The target is a TIGR01244 family phosphatase from Alphaproteobacteria, or possibly one domain of it: MSADTARLPAALRQVANGIFVSGQVLPEHVAALAEAGYTTIICNRPDHEAPGQPTAAEIEAEAGKQGIAFYFVPVGQAGITRDMVDTMQKALSEADGLVLAYCRSGARSAHMCTFARP

The starting binder is a nanobody (VHH): QVQLVESGGALVQPGGSLRLSCAASGFTSSIYIWRWYRQAPGKEREWVAYISVRRGSTSYEDSVKGRFTISRDDARNTVYLQMNSLKPEDTAVYYCAKFDAVDHYELKRSWGQGTQVTVSS

Structure prediction before any mutation:
Amino acid sequence: MSADTARLPAALRQVANGIFVSGQVLPEHVAALAEAGYTTIICNRPDHEAPGQPTAAEIEAEAGKQGIAFYFVPVGQAGITRDMVDTMQKALSEADGLVLAYCRSGARSAHMCTFARP
Amino acid sequence: QVQLVESGGALVQPGGSLRLSCAASGFTSSIYIWRWYRQAPGKEREWVAYISVRRGSTSYEDSVKGRFTISRDDARNTVYLQMNSLKPEDTAVYYCAKFDAVDHYELKRSWGQGTQVTVSS
């Protein structure tokens, strides 16, 4: 087999040891994320923020095909609650490998990772 | 870099068993997950199983659950895939894989030659 390349989500960056944030994850990114060592995806983006946005359920289905744990912790204009932070902390503490948290640009996800104090 | 060498593939009858090995050499300090993949003739490569380094957690693709077991021997830097109750649809070239996590914007995929498993009645 020949070597090839696959695209990962835009604006991907590390925010802590083994914890990354990015912009919107597309269904076609998920297999590459699994191959890169990600075992957990956290969606911080509410559904229906933009036309053509994949739903959290669509990304969850793709993650399931790869054995990736999926958490839906949407951050909307109402802000961040303690329950959201608790879920975020659980996801981060239980991860087997790399964690990706995403929203539209990664900014909300980075903020959530700060509150969860990874 | 890391070199991965698969071995143990053979021709077996349905219901038989095989154990595949994946030996790693070179620099491996960034490995979080070991994975087995397989590719049948005319099909896309699919994941089969993984084992995490940190927790020792395992996961399996649905069609192999209960029949295949992934394990590791850290002292030998080797990962195994025990395959029981083999079926003709398990016929494929089996690959172990590790991907360079340093390339966070693109995944550079490097595959070895793999090891051929043939299940034939």
């Amino acid at each position: 087999m020949s070597a090839d390349t696959a695209r990962l989500p835009a604006a991907l960056r590390q925010v802590a040891n083994g914890i990354f944030v990015s912009g919107q994850v597309l269904p076609e990114h998920v297999a590459a994320l699994a191959e890169a060592g990600y075992t957990t995806i956290i969606c911080n983006r509410p559904d229906h923020e933009a036309p053509g946005q994949p739903t959290a359920a669509e990304i969850e289905a793709e993650a399931g095909k790869q054995g990736i744990a999926f958490y839906f912790v949407p951050v909307g204009q109402a802000g961040i609650t303690r329950d959201m932070v608790d879920t975020m902390q659980k996801a981060l503490s239980e991860a087997d490998g790399l964690v990706l948290a995403y929203c539209r640009s990664g900014a909300r996800s980075a903020h959530m990772c700060t509150f969860a104090r990874p | 870099q890391v070199q991965l060498v698969e071995s143990g593939g053979a021709l077996v009858q349905p219901g038989g068993s095989l154990r595949l090995s994946c030996a790693a050499s070179g620099f491996t300090s960034s490995i979080y997950i070991w994975r087995w993949y397989r590719q049948a003739p005319g099909k896309e490569r699919e994941w089969v199983a993984y084992i995490s380094v940190r927790r020792g957690s395992t996961s399996y693709e649905d069609s192999v659950k209960g029949r295949f077991t992934i394990s590791r021997d850290d002292a030998r830097n080797t990962v195994y895939l025990q395959m029981n109750s083999l079926k003709p649809e398990d016929t494929a070239v089996y690959y172990c894989a590790k991907f360079d996590a340093v390339d966070h914007y693109e995944l550079k995929r490097s595959w070895g030659q793999g090891t051929q498993v043939t299940v034939s009645s």

The site combines a helix end and its following loop (target Ala34 to Thr39) with two neighboring stretches, target Lys65 to Gly67 and Ser93 to Leu98. It offers exposed backbone and the acidic side chains of Glu35, Glu94 and Asp96. In the starting model, the binder's CDR3 also reaches toward the target's N-terminal region.

Numbering is sequential along each chain and follows no antibody scheme. Structures and outcomes alike are computational predictions, and no effect on binding has been measured experimentally. Each variant is compared with the reference, the best design up to that point.

## Variant 1: R55Y, F99Y, L107V

Combining R55Y in CDR2 with F99Y and L107V in CDR3 ranks worse than the start. In the reference, binder Arg55 forms a salt bridge with target Asp96 and hydrogen-bonds to the backbone just before it, while binder Phe99 and Leu107 rest on the helix around target Glu35. Tyrosine cannot keep that salt bridge, but the variant has no reliable pose and no single change can be blamed.

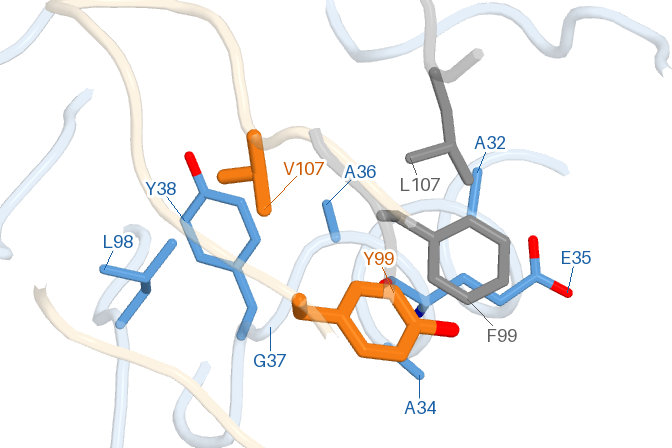
L107V and F99Y are laid onto the reference pose near target Glu35, Ala36 and Leu98, with old side chains gray, new ones orange and target residues blue. Each close-up shows one of several predicted models, with close polar atoms joined by dashes; the discussion ignores those that don't recur across predictions.

## Variant 2: F99W

On its own, F99W in CDR3 ranks worse. Binder Phe99 lies against target Glu35, and the larger indole may not fit there, although the model cannot place this variant well enough to tell.

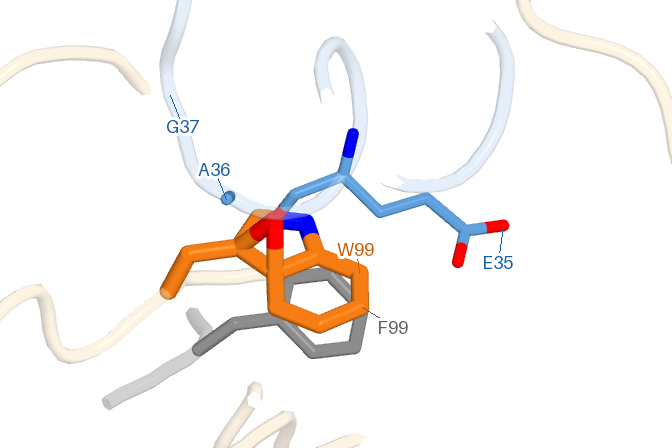
F99W is shown beside target Glu35, Ala36 and Gly37.

## Variant 3: R35N

The CDR1 change R35N also ranks worse. Binder Arg35 hydrogen-bonds to the backbone of target Ala34. Asparagine can donate hydrogen bonds too, but is probably too short to reach; its own contacts are uncertain.

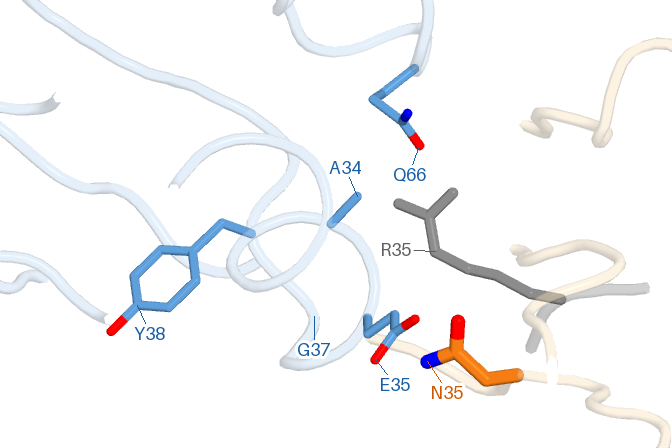
R35N appears with target Ala34, Glu35 and Tyr38.

## Variant 4: I33F

With I33F in CDR1, the design ranks worse. Binder Ile33 sits against target Gly37 and Thr39. No dependable pose emerges with phenylalanine, whose ring may be hard to accommodate in this background.

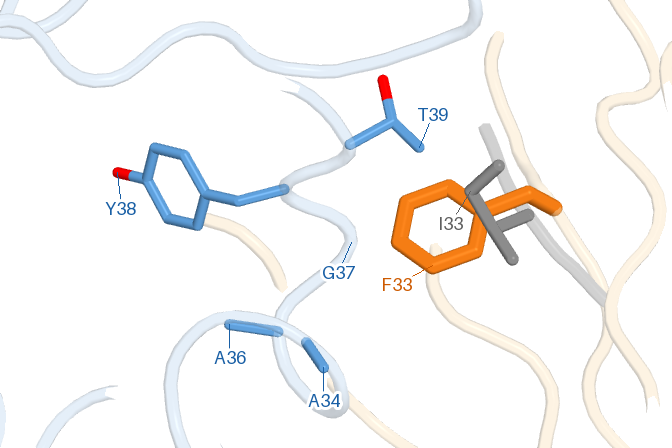
I33F is laid onto the reference pose by target Gly37 and Thr39.

## Variant 5: S57R

S57R, in CDR2, ranks worse. Binder Ser57 hydrogen-bonds to target Asp96. Arginine would complement that charge, but the variant's placement is unresolved, and a long side chain may be excessive where a short one already reaches.

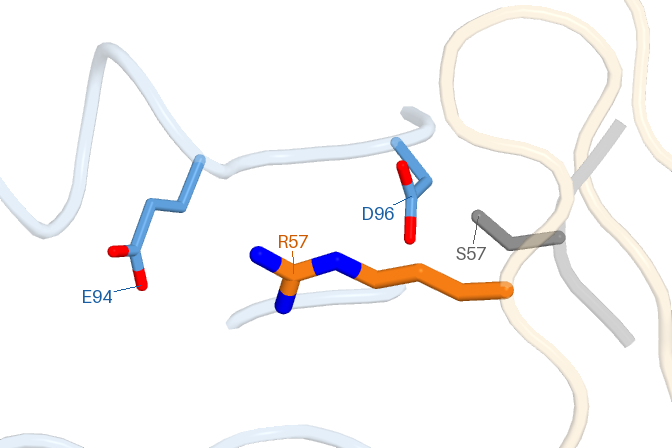
S57R is shown near target Glu94 and Asp96.

## Variant 6: Y32F, S52T, R109W

Y32F, S52T and R109W, one in each CDR, together rank worse, so the start remains the reference. There, binder Tyr32 contacts target Leu98, binder Ser52 contacts target Asp96, and binder Arg109 forms salt bridges with target Asp4 and Glu35. Losing the arginine's charge is a plausible cost, though it is not isolated and the new pose is uncertain.

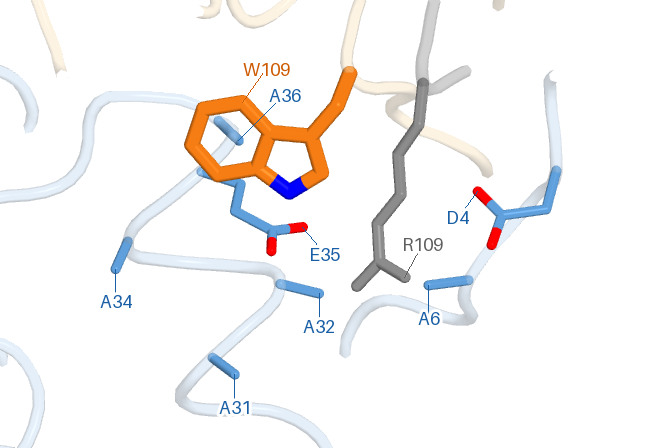
R109W is laid onto the reference pose near target Asp4 and Glu35.

## Variant 7: Y32R, I33F, H104D

Y32R and I33F in CDR1, with H104D in CDR3, rank better, and all three are carried forward. The pose shifts. Binder Phe33 keeps the isoleucine's contacts with target Gly37 and Thr39 and extends to Asp96 and Gly97. Where binder His104 lay on target Phe20, the aspartate meets target Asn17 and pairs backbone to backbone with Gly18. Binder Arg32 only grazes target Asp96, giving up the tyrosine's contact with Leu98.

Target Asp96 also gains hydrogen bonds from binder Tyr50 and Ser52 and a salt bridge from binder Arg54, while some packing on target Ala34 and Glu35 is lost. Since I33F alone ranks worse, the ring's value may depend on its companions or the shifted pose.

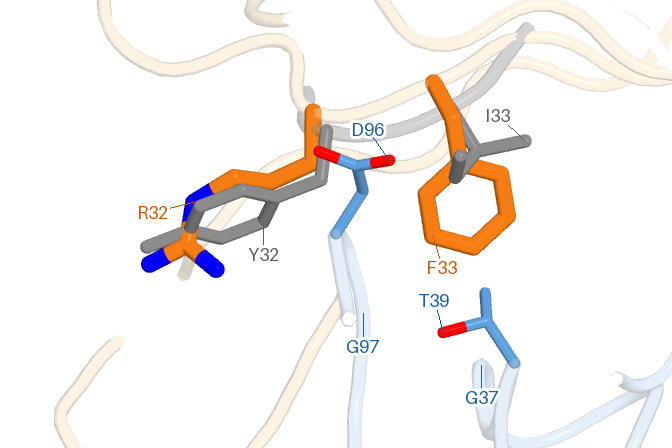
I33F and Y32R are shown with the old binder laid onto the new pose, beside target Gly37, Thr39, Asp96 and Gly97.

## Variant 8: F33S, R54L, S59E

Against this new reference, F33S in CDR1 plus R54L and S59E in CDR2 rank far worse. The changes remove binder Phe33's broad ring and binder Arg54's salt bridge to target Asp96, and add an acid where binder Ser59 just brushes target Gly67. Less packing and a more negative CDR2 could both hurt at an acidic site, but there is no trustworthy pose to check.

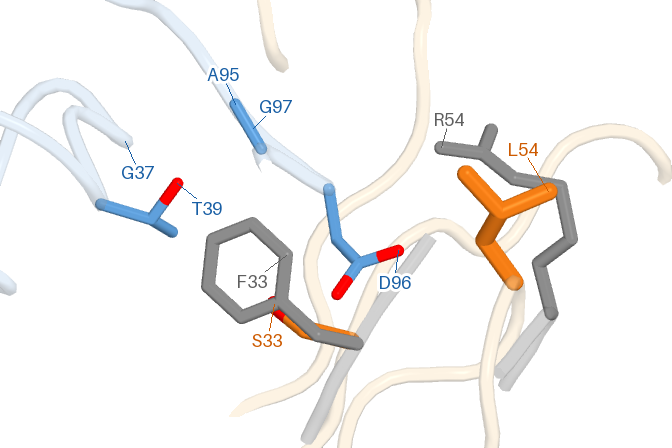
F33S and R54L are laid onto the reference pose near target Gly37, Thr39 and Asp96.

## Variant 9: Y105S

The single CDR3 change Y105S ranks far better and joins the reference. Binder Tyr105 simply leans on target Gln14. Serine hydrogen-bonds to that glutamine and to the backbone of target Gly18, and tucks against target Phe20. The likely explanation is that a small side chain lets the loop approach closely, with its hydroxyl in reach of polar partners.

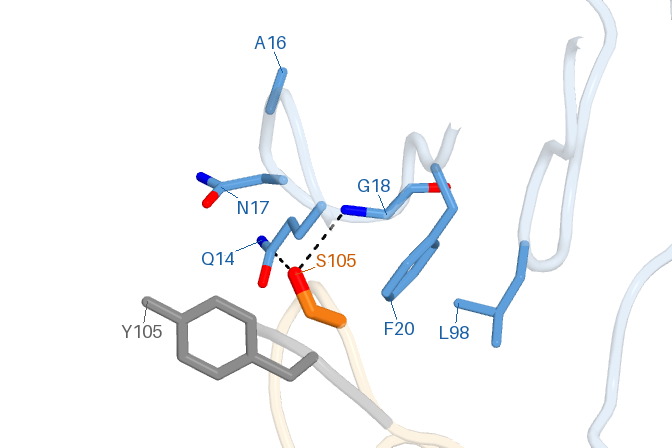
Y105S is shown among target Gln14, Gly18 and Phe20.

## Variant 10: Y50R

Y50R in CDR2 ranks far worse. In this reference, binder Tyr50 has only light contact with target Thr39 and Asp96. Arginine packs against Thr39, hydrogen-bonds to the target's Gly67 backbone and forms a salt bridge with Asp96. However, binder Arg54 loses its own bridge to Asp96 and its bond to the target's Ser93 backbone, and binder Arg55 no longer packs against Asp96. The extra arginine appears to compete for an acid that is already engaged, so its new contacts come at its neighbors' expense.

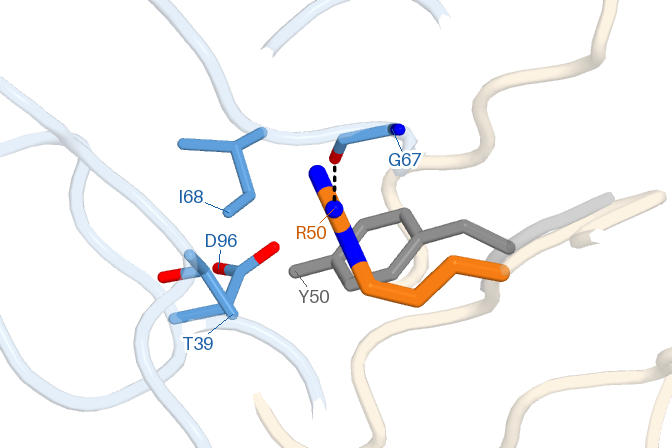
Y50R appears with target Thr39, Gly67 and Asp96.

## Variant 11: D104S

Introducing D104S in CDR3 gives a design that ranks worse. Serine preserves the packing on target Asn17 and the backbone pairing with target Gly18, but lacks the aspartate's hydrogen bond to Asn17. That bond probably accounts for the difference.

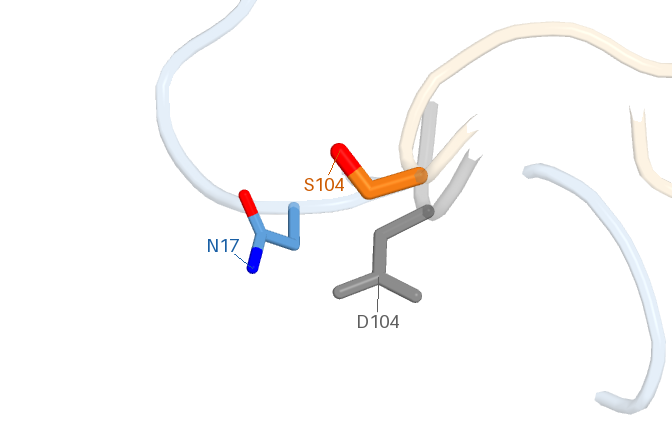
D104S is shown next to target Asn17.

## Variant 12: S57R, F99N, R109Y

S57R in CDR2, joined by F99N and R109Y in CDR3, ranks far worse. In the reference, binder Ser57 skims target Asp96, binder Phe99 covers target Gly37, and binder Arg109 forms a salt bridge with target Glu35. The variant cannot be placed reliably; losing both a ring and a charge at the helix end may contribute.

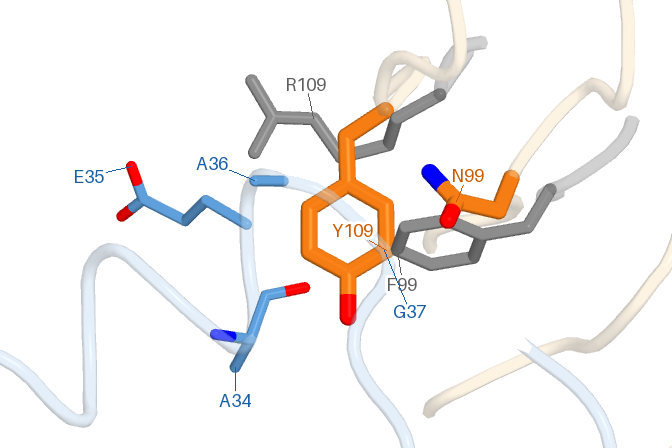
R109Y and F99N are shown by target Glu35 and Gly37.

## Variant 13: D103N

D103N in CDR3 ranks better and is kept. Neither aspartate nor asparagine makes a lasting contact with the target here, so contacts do not explain the gain. Removing a negative charge might ease repulsion from the acidic site or alter the loop's preferred shape.

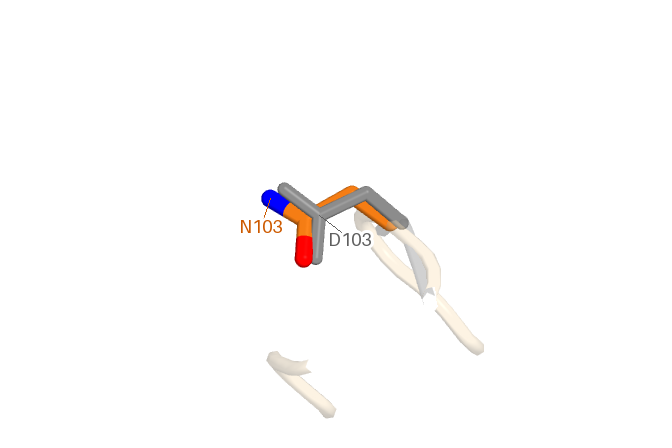
D103N is shown with no target residue close enough to be drawn.

## Variant 14: S105L

With S105L in CDR3, the design ranks far worse. Leucine retains only packing against target Gln14, losing the serine's hydrogen bonds to target Gln14 and Gly18 and its contact with Phe20. This resembles tyrosine at the same position and supports a preference for a small polar side chain.

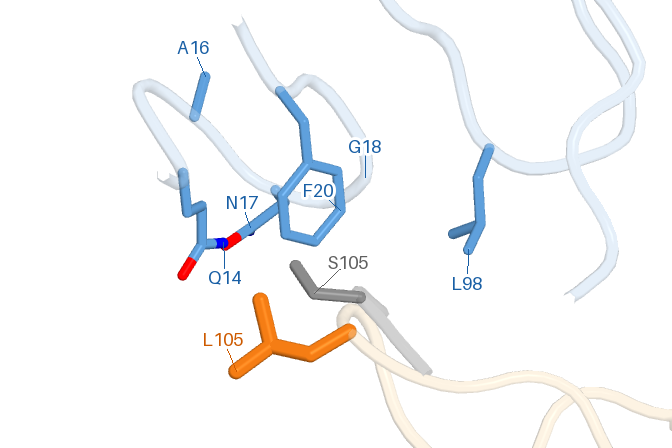
S105L is shown among target Gln14, Gly18 and Phe20.

## Variant 15: R32L, R35S, R55K

Replacing three arginines, through R32L and R35S in CDR1 and R55K in CDR2, ranks far worse. Binder Arg32 is marginal to the reference interface, but binder Arg35 bonds to the backbone of target Ala34 and Tyr38, and binder Arg55 engages target Glu94 and Asp96. Serine is unlikely to span the distance that Arg35 does, although the pose is too uncertain to confirm this.

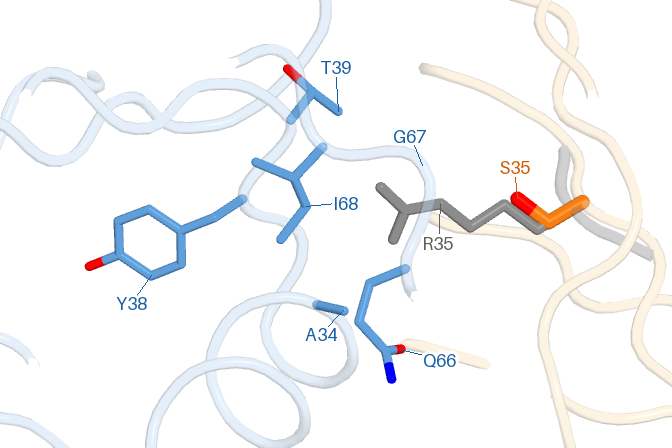
R35S is laid onto the reference pose near target Ala34 and Tyr38.

## Variant 16: S52N, R55V, S105Y

The combination of S52N and R55V in CDR2 with S105Y in CDR3 ranks far worse. It alters two partners of target Asp96, binder Ser52 and Arg55, and returns a bulky ring to the position beside target Gln14. The new contacts are unknown, but variant 9 suggests that S105Y would be costly even alone.

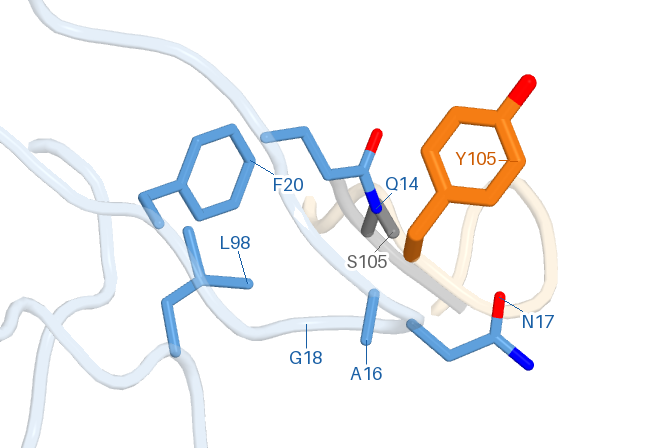
S105Y appears with target Gln14, Gly18 and Phe20.

## Variant 17: R55Y, S105Y, L107I

R55Y in CDR2 with S105Y and L107I in CDR3 likewise ranks far worse. Binder Arg55's charge and Ser105's short hydroxyl both disappear, and no convincing pose results. Those losses could be sufficient, so little can be learned about isoleucine replacing binder Leu107 against target Gly37 and Leu98.

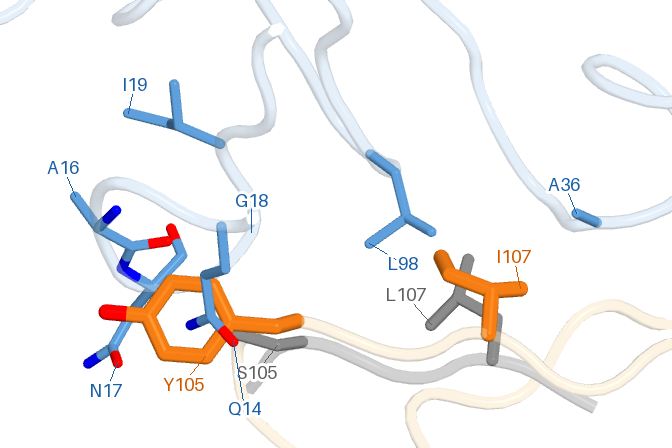
S105Y and L107I are laid onto the reference pose near target Gln14, Gly18 and Leu98.

## Variant 18: R55K

By itself, R55K in CDR2 ranks worse. Lysine keeps the packing and backbone hydrogen bond at target Glu94 but loses the salt bridge to target Asp96, and nearby contacts rearrange. Positive charge alone seems insufficient: arginine's broad guanidinium group may be what lets one side chain serve both partners.

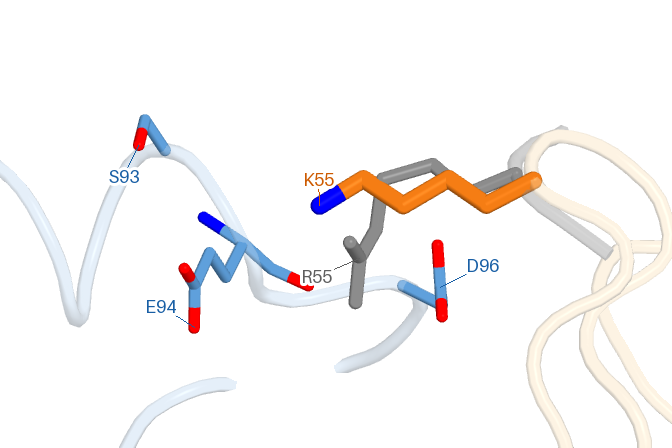
R55K is shown beside target Ser93, Glu94 and Asp96.

## Variant 19: R54Y, D104G, L107V

A variant carrying R54Y in CDR2 and D104G and L107V in CDR3 ranks far worse. The pose shifts, and binder Tyr54 finds no stable contact, whereas arginine engages target Asp96 and the backbone of Ser93 and Ala95. Binder Gly104 bonds through its backbone to target Gln14, Asn17 and Gly18, and binder Val107 still touches target Gly37 and Leu98, adding Gly97. The clearest local loss is at position 54, though its share cannot be separated from the others.

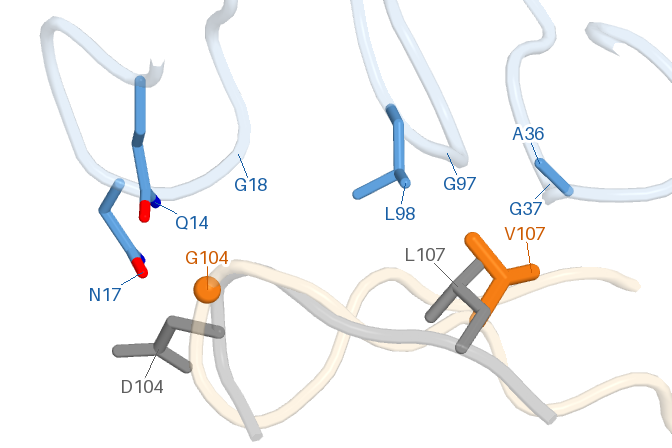
L107V and D104G appear with target Asn17, Gly18, Gly37 and Leu98.

## The best design and what the target favors

Variant 13 is the best overall. It carries Y32R, I33F, D103N, H104D and Y105S, ranks far better than the start, and has a confidently predicted interface.

Its sequence is: QVQLVESGGALVQPGGSLRLSCAASGFTSSIRFWRWYRQAPGKEREWVAYISVRRGSTSYEDSVKGRFTISRDDARNTVYLQMNSLKPEDTAVYYCAKFDAVNDSELKRSWGQGTQVTVSS

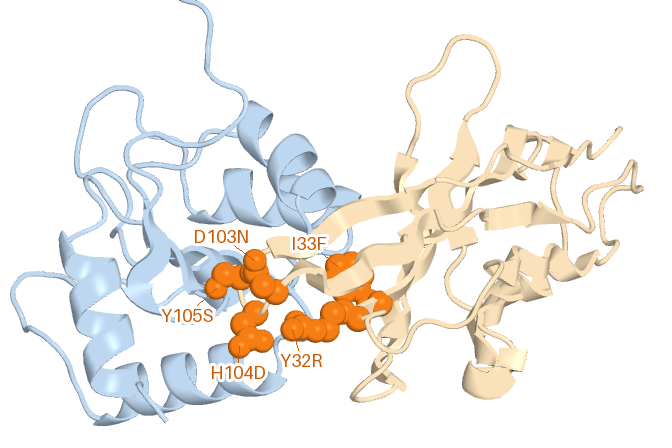
The whole final complex is shown with the target pale blue, the binder pale orange and the side chains that differ from the start as orange spheres.

The predictions favor a polar network around target Asp96, with hydroxyls at binder positions 50 and 52 and arginines at 54 and 55 that also bond to the adjacent target backbone. At target Gln14 to Phe20, they favor short hydrogen-bonding side chains: binder Asp104 and especially Ser105, the source of the largest single improvement. Neutral asparagine is preferred to aspartate at binder position 103.

Around target Gly37, the modeled interface uses hydrophobic binder residues Phe33, Phe99 and Leu107, flanked by binder Arg35 reaching target backbone and binder Arg109 pairing with target Glu35. Much of the evidence for this group comes from combined changes. Binder Trp47, in the framework, covers target Lys65 to Gly67 but is never varied.

The predictions disfavor bulk at binder position 105, shortening Arg35, replacing Arg55 even with lysine, and adding arginine at 50 or 57. Although the site is acidic, positive charge appears to help at the interface where it reaches a partner without displacing an existing bond.